Client: The target is bacterial methylated-DNA--protein-cysteine methyltransferase: MYKLDYASPIGVIEIAGTEHFIASVLFAEREEIVNFPANDTPQLLLDCSTELDEYFKGRRKDFSVLYKLQGTMFQTTVWQALTTVPYGKTASYKEIAQQIENEKAVRAVGMTNSKNVISIIVPCHRIIGKNGKLTGYAGGLWRKQWLLEHELKYSFNLD

The starting binder is: MKKKLIKEMKKEYKRMIKEVEEDDDYDEEEREEGKEFIKNIFINLAKRLFGEKEYKKVAKKIFN

Folding the sequences together gives this model.
């Protein structure tokens, strides 16, 4: 497993993966860059870093890097449903539960959202609870709010 | 263009508020917290897009 850090406006992001897939994109508990590009750093991780930079600069709304979701069938179903929430839009946990045809699983959807390890690319920050507090965001709720505001800023039509 | 941007922000604000109000699974306190969270998002957006001198007036238009 290879690692690469990206310095974002809201903290250091650790990218982890192989030559074939991104395994995780997580906000690190540190401010220091420790995982630098090396001769053996897979191009996929470098591409992921580039796409994240474009995203934070408002130039990218969709990601093209290949990633792998690893979890139970229920978890992967939920994370896949998250990817259908468009840039600059939100959905409720209830809407996701309805989309996966398991309307009684709202709390389980919320728990699964909080366990997402591929931040931003699998857009768990786009899911909000009824009370506006989205517990269980791995990067903290202030980052979730920041990401929503970022996407809304770049999604308004100004023509 | 300022008026068009405020109109689009208001449209999205109302959509998000309606989504919170129509969710029957939560109580009134939870709905009010959700609405407050959404308001804070649009206050911060108004600050970022219109600046510290104008944002309160813009937010008032959005929330009306």
């Amino acid at each position: 497993m290879y690692k690469l850090d990206y310095a974002s406006p809201i903290g250091v992001i650790e990218i982890a993966g192989t030559e074939h897939f991104i395994a995780s994109v997580l906000f690190a508990e540190r401010e220091e860059i420790v995982n630098f590009p090396a001769n053996d750093t897979p191009q996929l991780l470098l591409d992921c870093s580039t796409e994240l930079d474009e995203y934070f600069k408002g130039r990218r709304k969709d990601f093209s890097v290949l990633y792998k979701l690893q979890g139970t069938m229920f978890q992967t179903t939920v994370w896949q449903a998250l990817t259908t929430v468009p840039y600059g839009k939100t959905a409720s946990y209830k809407e996701i539960a309805q989309q996966i045809e398991n309307e009684k699983a709202v709390r389980a959807v919320g728990m699964t959202n909080s366990k997402n390890v591929i931040s931003i690319i699998v857009p768990c920050h786009r899911i909000i609870g009824k009370n506006g507090k989205l517990t269980g965001y791995a990067g903290g709720l202030w980052r979730k709010q920041w990401l929503l505001e970022h996407e809304l800023k770049y999604s308004f039509n100004l023509d | 263009m300022k008026k068009k941007l405020i109109k689009e922000m208001k449209k999205e604000y109302k959509r998000m508020i309606k989504e919170v109000e129509e969710d029957d699974d939560y109580d009134e306190e939870e709905r009010e917290e959700g609405k407050e969270f959404i308001k804070n998002i649009f206050i911060n957006l108004a600050k970022r897009l219109f600046g510290e001198k104008e944002y309160k007036k813009v937010a008032k238009k959005i929330f009306n």

Consultant: All structures and mutation effects here are inferred from computer predictions, not measured.

Client: The first mutant changes the binder's G to Y at position 34, F to L at 37 and N to T at 44. What happens?

Consultant: Originally, G34 hydrogen-bonds to the target's N131 backbone, F37 rests against its G132, Q145 and L148, and N44 hydrogen-bonds to its E149. The mutant underperforms in silico. The model cannot place it reliably, so contacts offer no explanation.

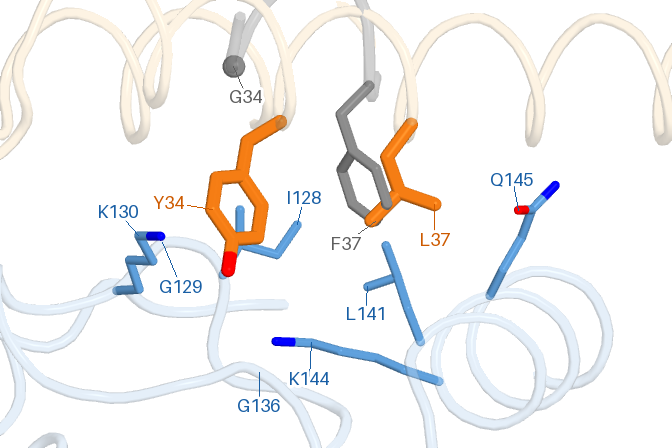
Binder G to Y at 34 and F to L at 37 (old gray, new orange), near target K130, L141 and Q145 (blue). Only one of the repeated predictions is pictured each time, with dashes for its possible hydrogen bonds; the discussion ignores those that don't recur across predictions.

Client: What about E to Q at position 8, E to D at 12 and I to Y at 41?

Consultant: Both glutamates touch target F156, E12 also pairs with target K89, and I41 meets target E149. This is a predicted loss, with no trustworthy pose to explain it.

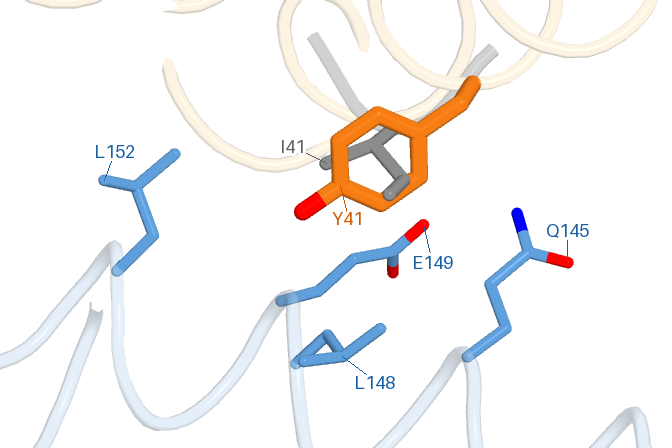
I to Y at 41, near target E149 and L152.

Client: And L to A at position 5?

Consultant: L5 lies against target F156 and L158. Shortening it is predicted to be neutral, though the binder's placement becomes uncertain. The starting design remains our template, the best so far.

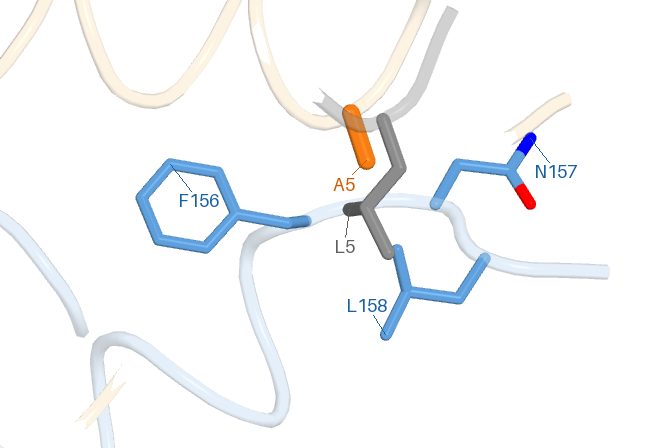
L to A at 5, near target F156 and L158.

Client: E to Q at position 19, with D to Q at 23?

Consultant: E19 sits near the target's like-charged E95, while D23 forms a salt bridge with its K130. The predicted gain is large, making this the template. Q19 hydrogen-bonds to target T90 and E95, Q23 to target S92, and binder D24 and E30 pair with target K94 and K130, respectively. Trading repulsion for hydrogen bonds probably helps, although neither mutation is tested alone.

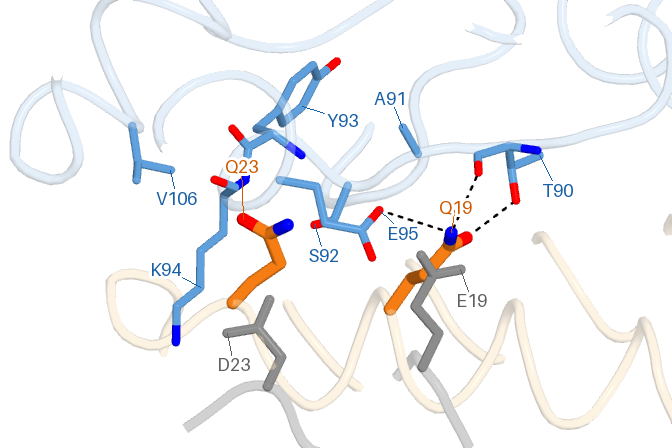
E to Q at 19 and D to Q at 23, near target T90, S92 and E95.

Client: How about E to S at position 33 and L to F at 45?

Consultant: In the second helix, E33 has no consistent partner, and L45 touches target L152, K153 and F156. This is a poorer predicted binder. S33 bonds to the target's G132 backbone and F45 keeps leucine's neighbors, leaving the cause unclear.

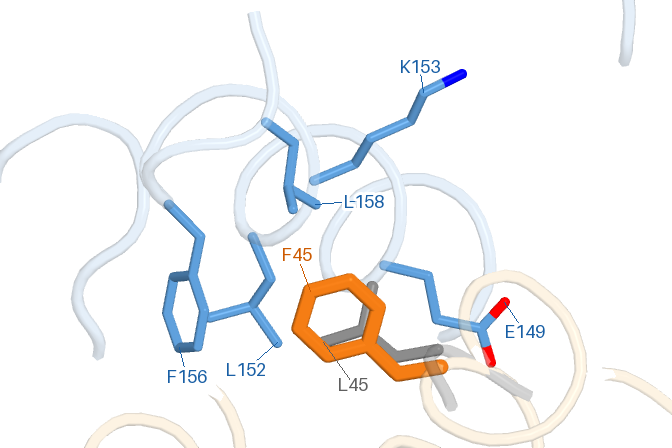
L to F at 45, near target L152, K153 and F156.

Client: E to I at position 12, M to Y at 16 and Q to R at 23?

Consultant: E12 pairs with target K89, M16 touches target T90 and I128, and Q23 bonds to target S92. The mutant is far less likely to bind, by the model. Y16 reaches the target's G88 backbone, but the K89 pairing, the S92 bond and Q19's bond to target E95 disappear, perhaps outweighing that addition.

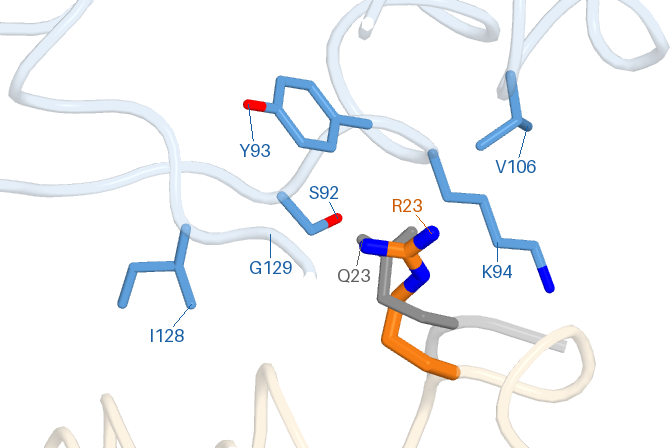
Q to R at 23, near target S92 and Y93.

Client: L to K at position 5, R to Y at 15 and R to K at 48?

Consultant: L5 contacts target F156 and L158, R15 lies near target K89, and R48 grazes target W146 and E149. The combination is predicted to be deleterious. None of the replacements makes firm contact, and losing leucine's hydrophobic packing may contribute.

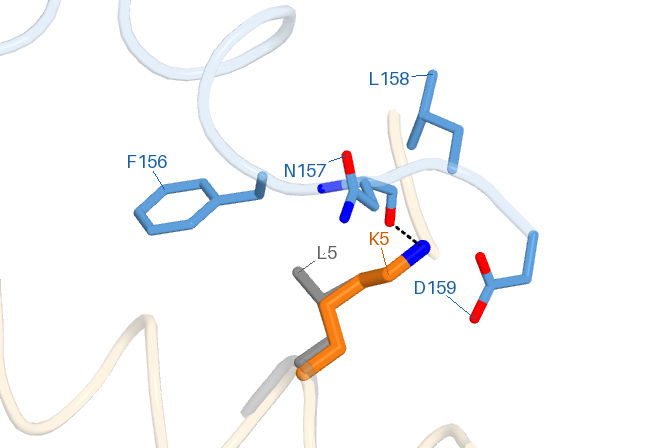
L to K at 5, near target F156, N157 and L158.

Client: What does E to R at position 12 do?

Consultant: Besides pairing with target K89, E12 touches its L152 and F156. Arginine outperforms it in silico and joins the template. R12 keeps those neighbors and hydrogen-bonds to the target's G88 backbone, which plausibly offsets the like charge nearby.

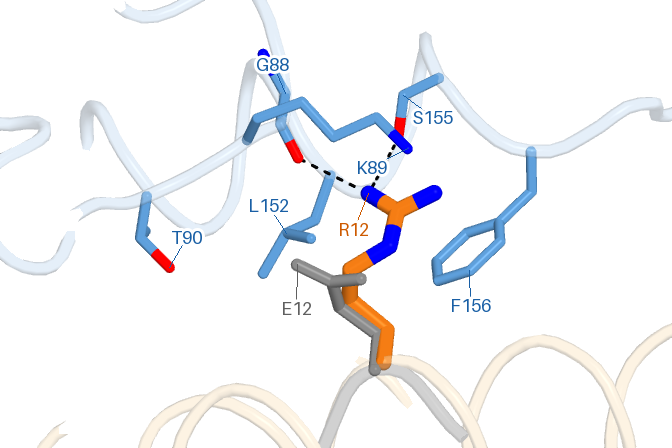
E to R at 12, near target G88, K89 and F156.

Client: M to I at position 9, M to H at 16 and E to K at 22?

Consultant: M9 touches target F156, M16 touches target I128, and E22 is near target E95. A large predicted loss follows. Disrupted methionine packing could matter, but without a dependable pose that is speculation.

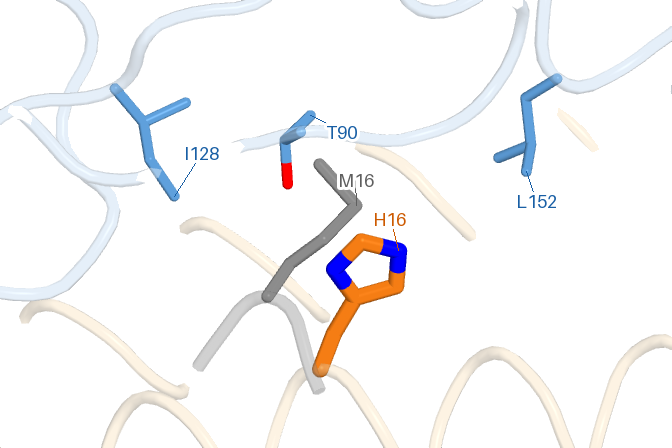
M to H at 16, near target T90 and I128.

Client: D to E at position 24?

Consultant: This loop aspartate forms a salt bridge with target K94. Predicted binding is essentially unchanged, so the template stays. Glutamate preserves the bridge, suggesting either length serves.

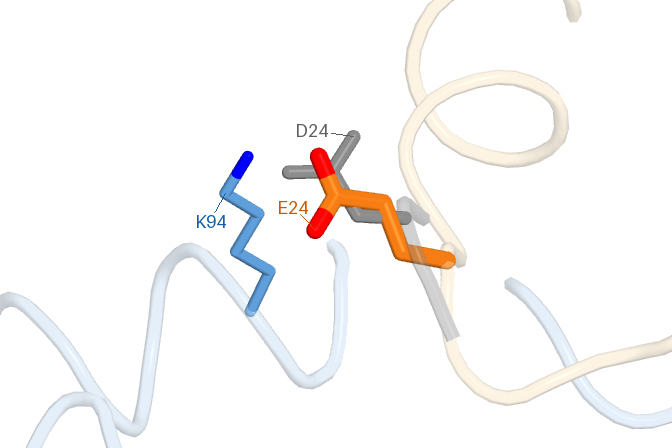
D to E at 24, near target K94.

Client: And Y to L at position 26?

Consultant: Y26, also in the loop, leans on target G129 and K130, bonding to the latter's backbone. The mutant is a better predicted binder and becomes the template. L26 keeps the packing without the bond, while binder Q23 switches its hydrogen bond from target S92 to the I128 backbone. A smaller side chain may let the loop settle differently.

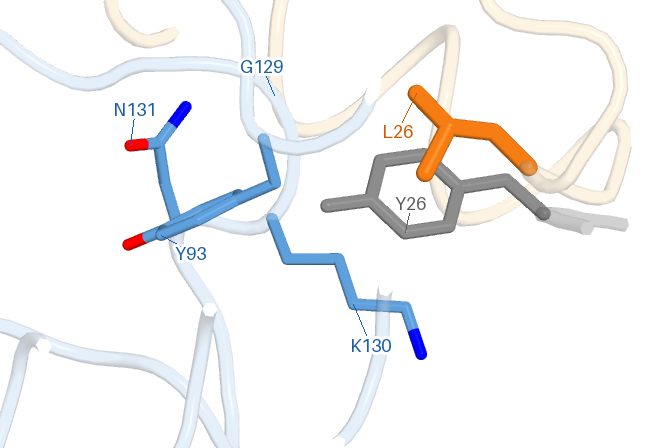
Y to L at 26, near target G129 and K130.

Client: E to R at position 8, K to P at 11 and N to D at 40?

Consultant: E8 touches target F156, K11 lacks a regular partner, and N40 brushes target Q145 and E149. The set comes out neutral in silico and is not kept. R8 adds a bond to the target's F156 backbone, possibly offset by proline straining the first helix.

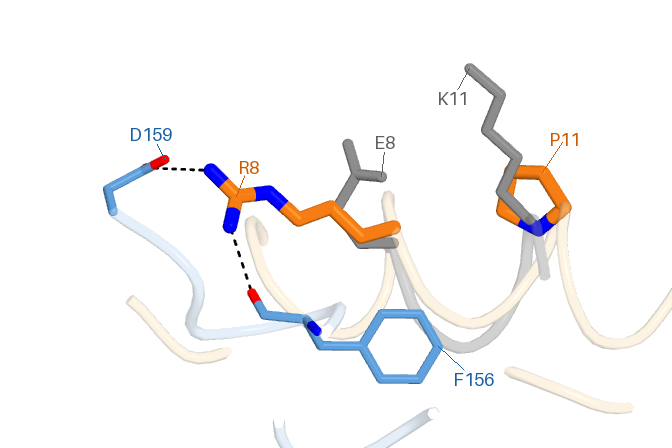
E to R at 8 and K to P at 11, with target F156 and D159.

Client: Q to R at position 19, with D to S at 25?

Consultant: Q19 hydrogen-bonds to target T90, and D25 skims target V106. This mutant underperforms badly in silico. R19 keeps those bonds and pairs with target E95, yet binder Q23 loses its hold on target S92 and I128. Arginine's bulk may displace the loop, though serine could share the blame.

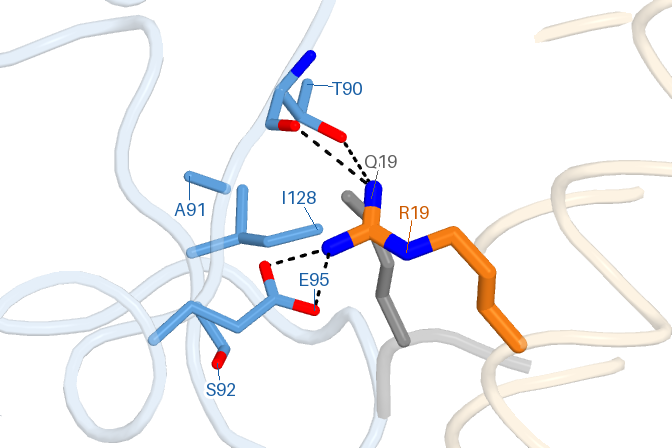
Q to R at 19, near target T90 and E95.

Client: What about E to F at position 33?

Consultant: E33 only grazes target N131 and G132. The model sees neither gain nor loss, and the template stands. F33 lies against target G132, K133 and L141, but that extra contact apparently adds little.

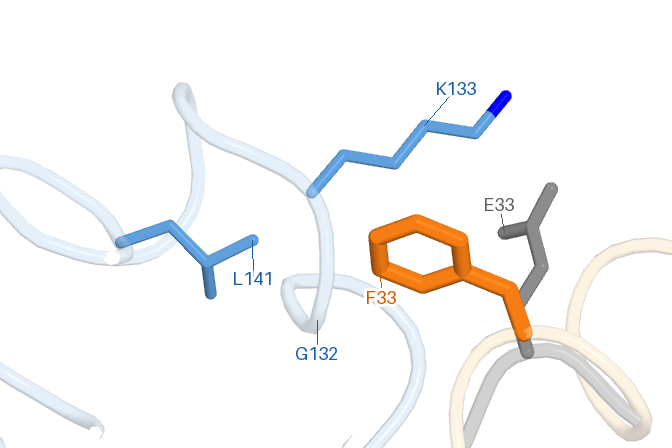
E to F at 33, near target G132, K133 and L141.

Client: F to I at position 37?

Consultant: F37 nestles among target N131, L141, K144, Q145 and L148. Isoleucine is predicted to be strongly deleterious. The binder shifts, I37 meets target G132 and K133 instead, and binder R12 and Q19 lose their bonds to target G88 and T90. The broad ring probably anchors the whole arrangement.

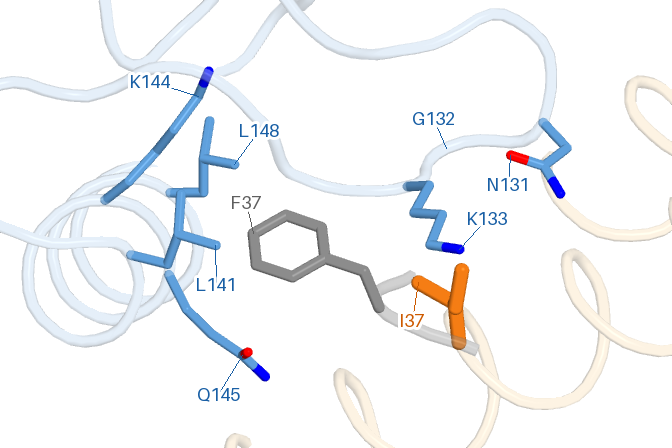
F to I at 37, near target L141, Q145 and L148.

Client: E to F at position 33, G to D at 34 and R to E at 48?

Consultant: E33 and G34 lightly touch the target loop around N131, while R48 faces the target's like-charged K153. This mutant is more likely to bind, by the model, and becomes the template. F33 contacts target N131 and L141, D34 hydrogen-bonds to target N131 and the K130 and N131 backbone, and E48 pairs with target K153. Since F33 alone is neutral, the acidic residues probably contribute, though their effects cannot be separated.

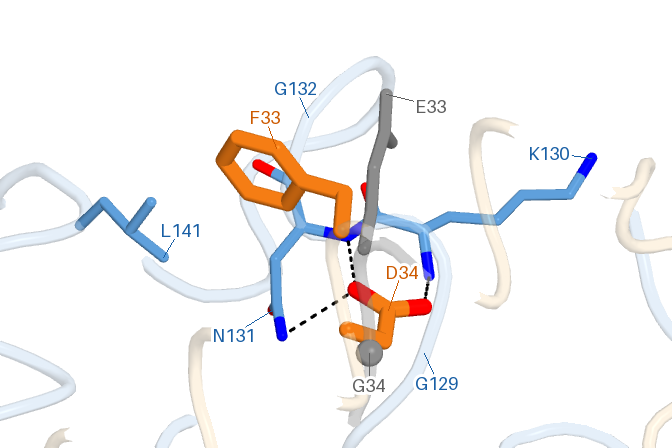
E to F at 33 and G to D at 34, near target K130, N131 and L141.

Client: Which design is best overall?

Consultant: That one, a far better predicted binder than the start, carrying R12, Q19, Q23, L26, F33, D34 and E48: MKKKLIKEMKKRYKRMIKQVEEQDDLDEEEREFDKEFIKNIFINLAKELFGEKEYKKVAKKIFN

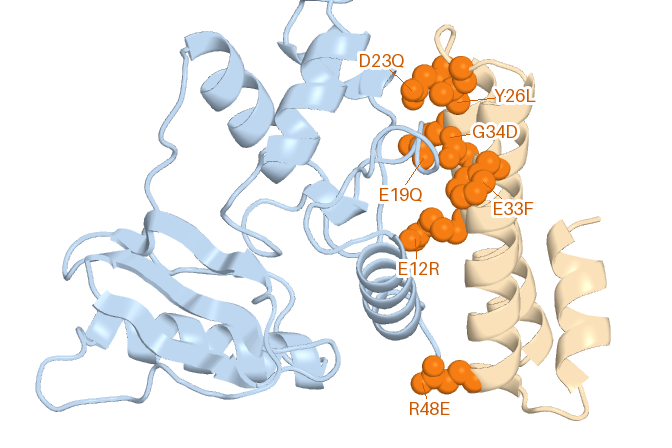
The final complex, with target pale blue, binder pale orange and mutated side chains as orange spheres.

Client: So what does this target want from a binder?

Consultant: The predictions favor phenylalanine at binder position 37 against the target's L141 to L148 stretch, with hydrophobic residues at 5, 9, 41 and 45 covering its L148 to L158. They also favor hydrogen-bonding side chains that reach the target's backbone: arginine at 12, glutamines at 19 and 23, and aspartate at 34. Leucine suits 26, and acids at 24 and 48 complement target K94 and K153.

They argue against isoleucine at 37 and, less certainly because other mutations come along, against arginine at 19 or replacing methionine at 16. Avoid adding a contact at the expense of the surrounding hydrogen-bond network.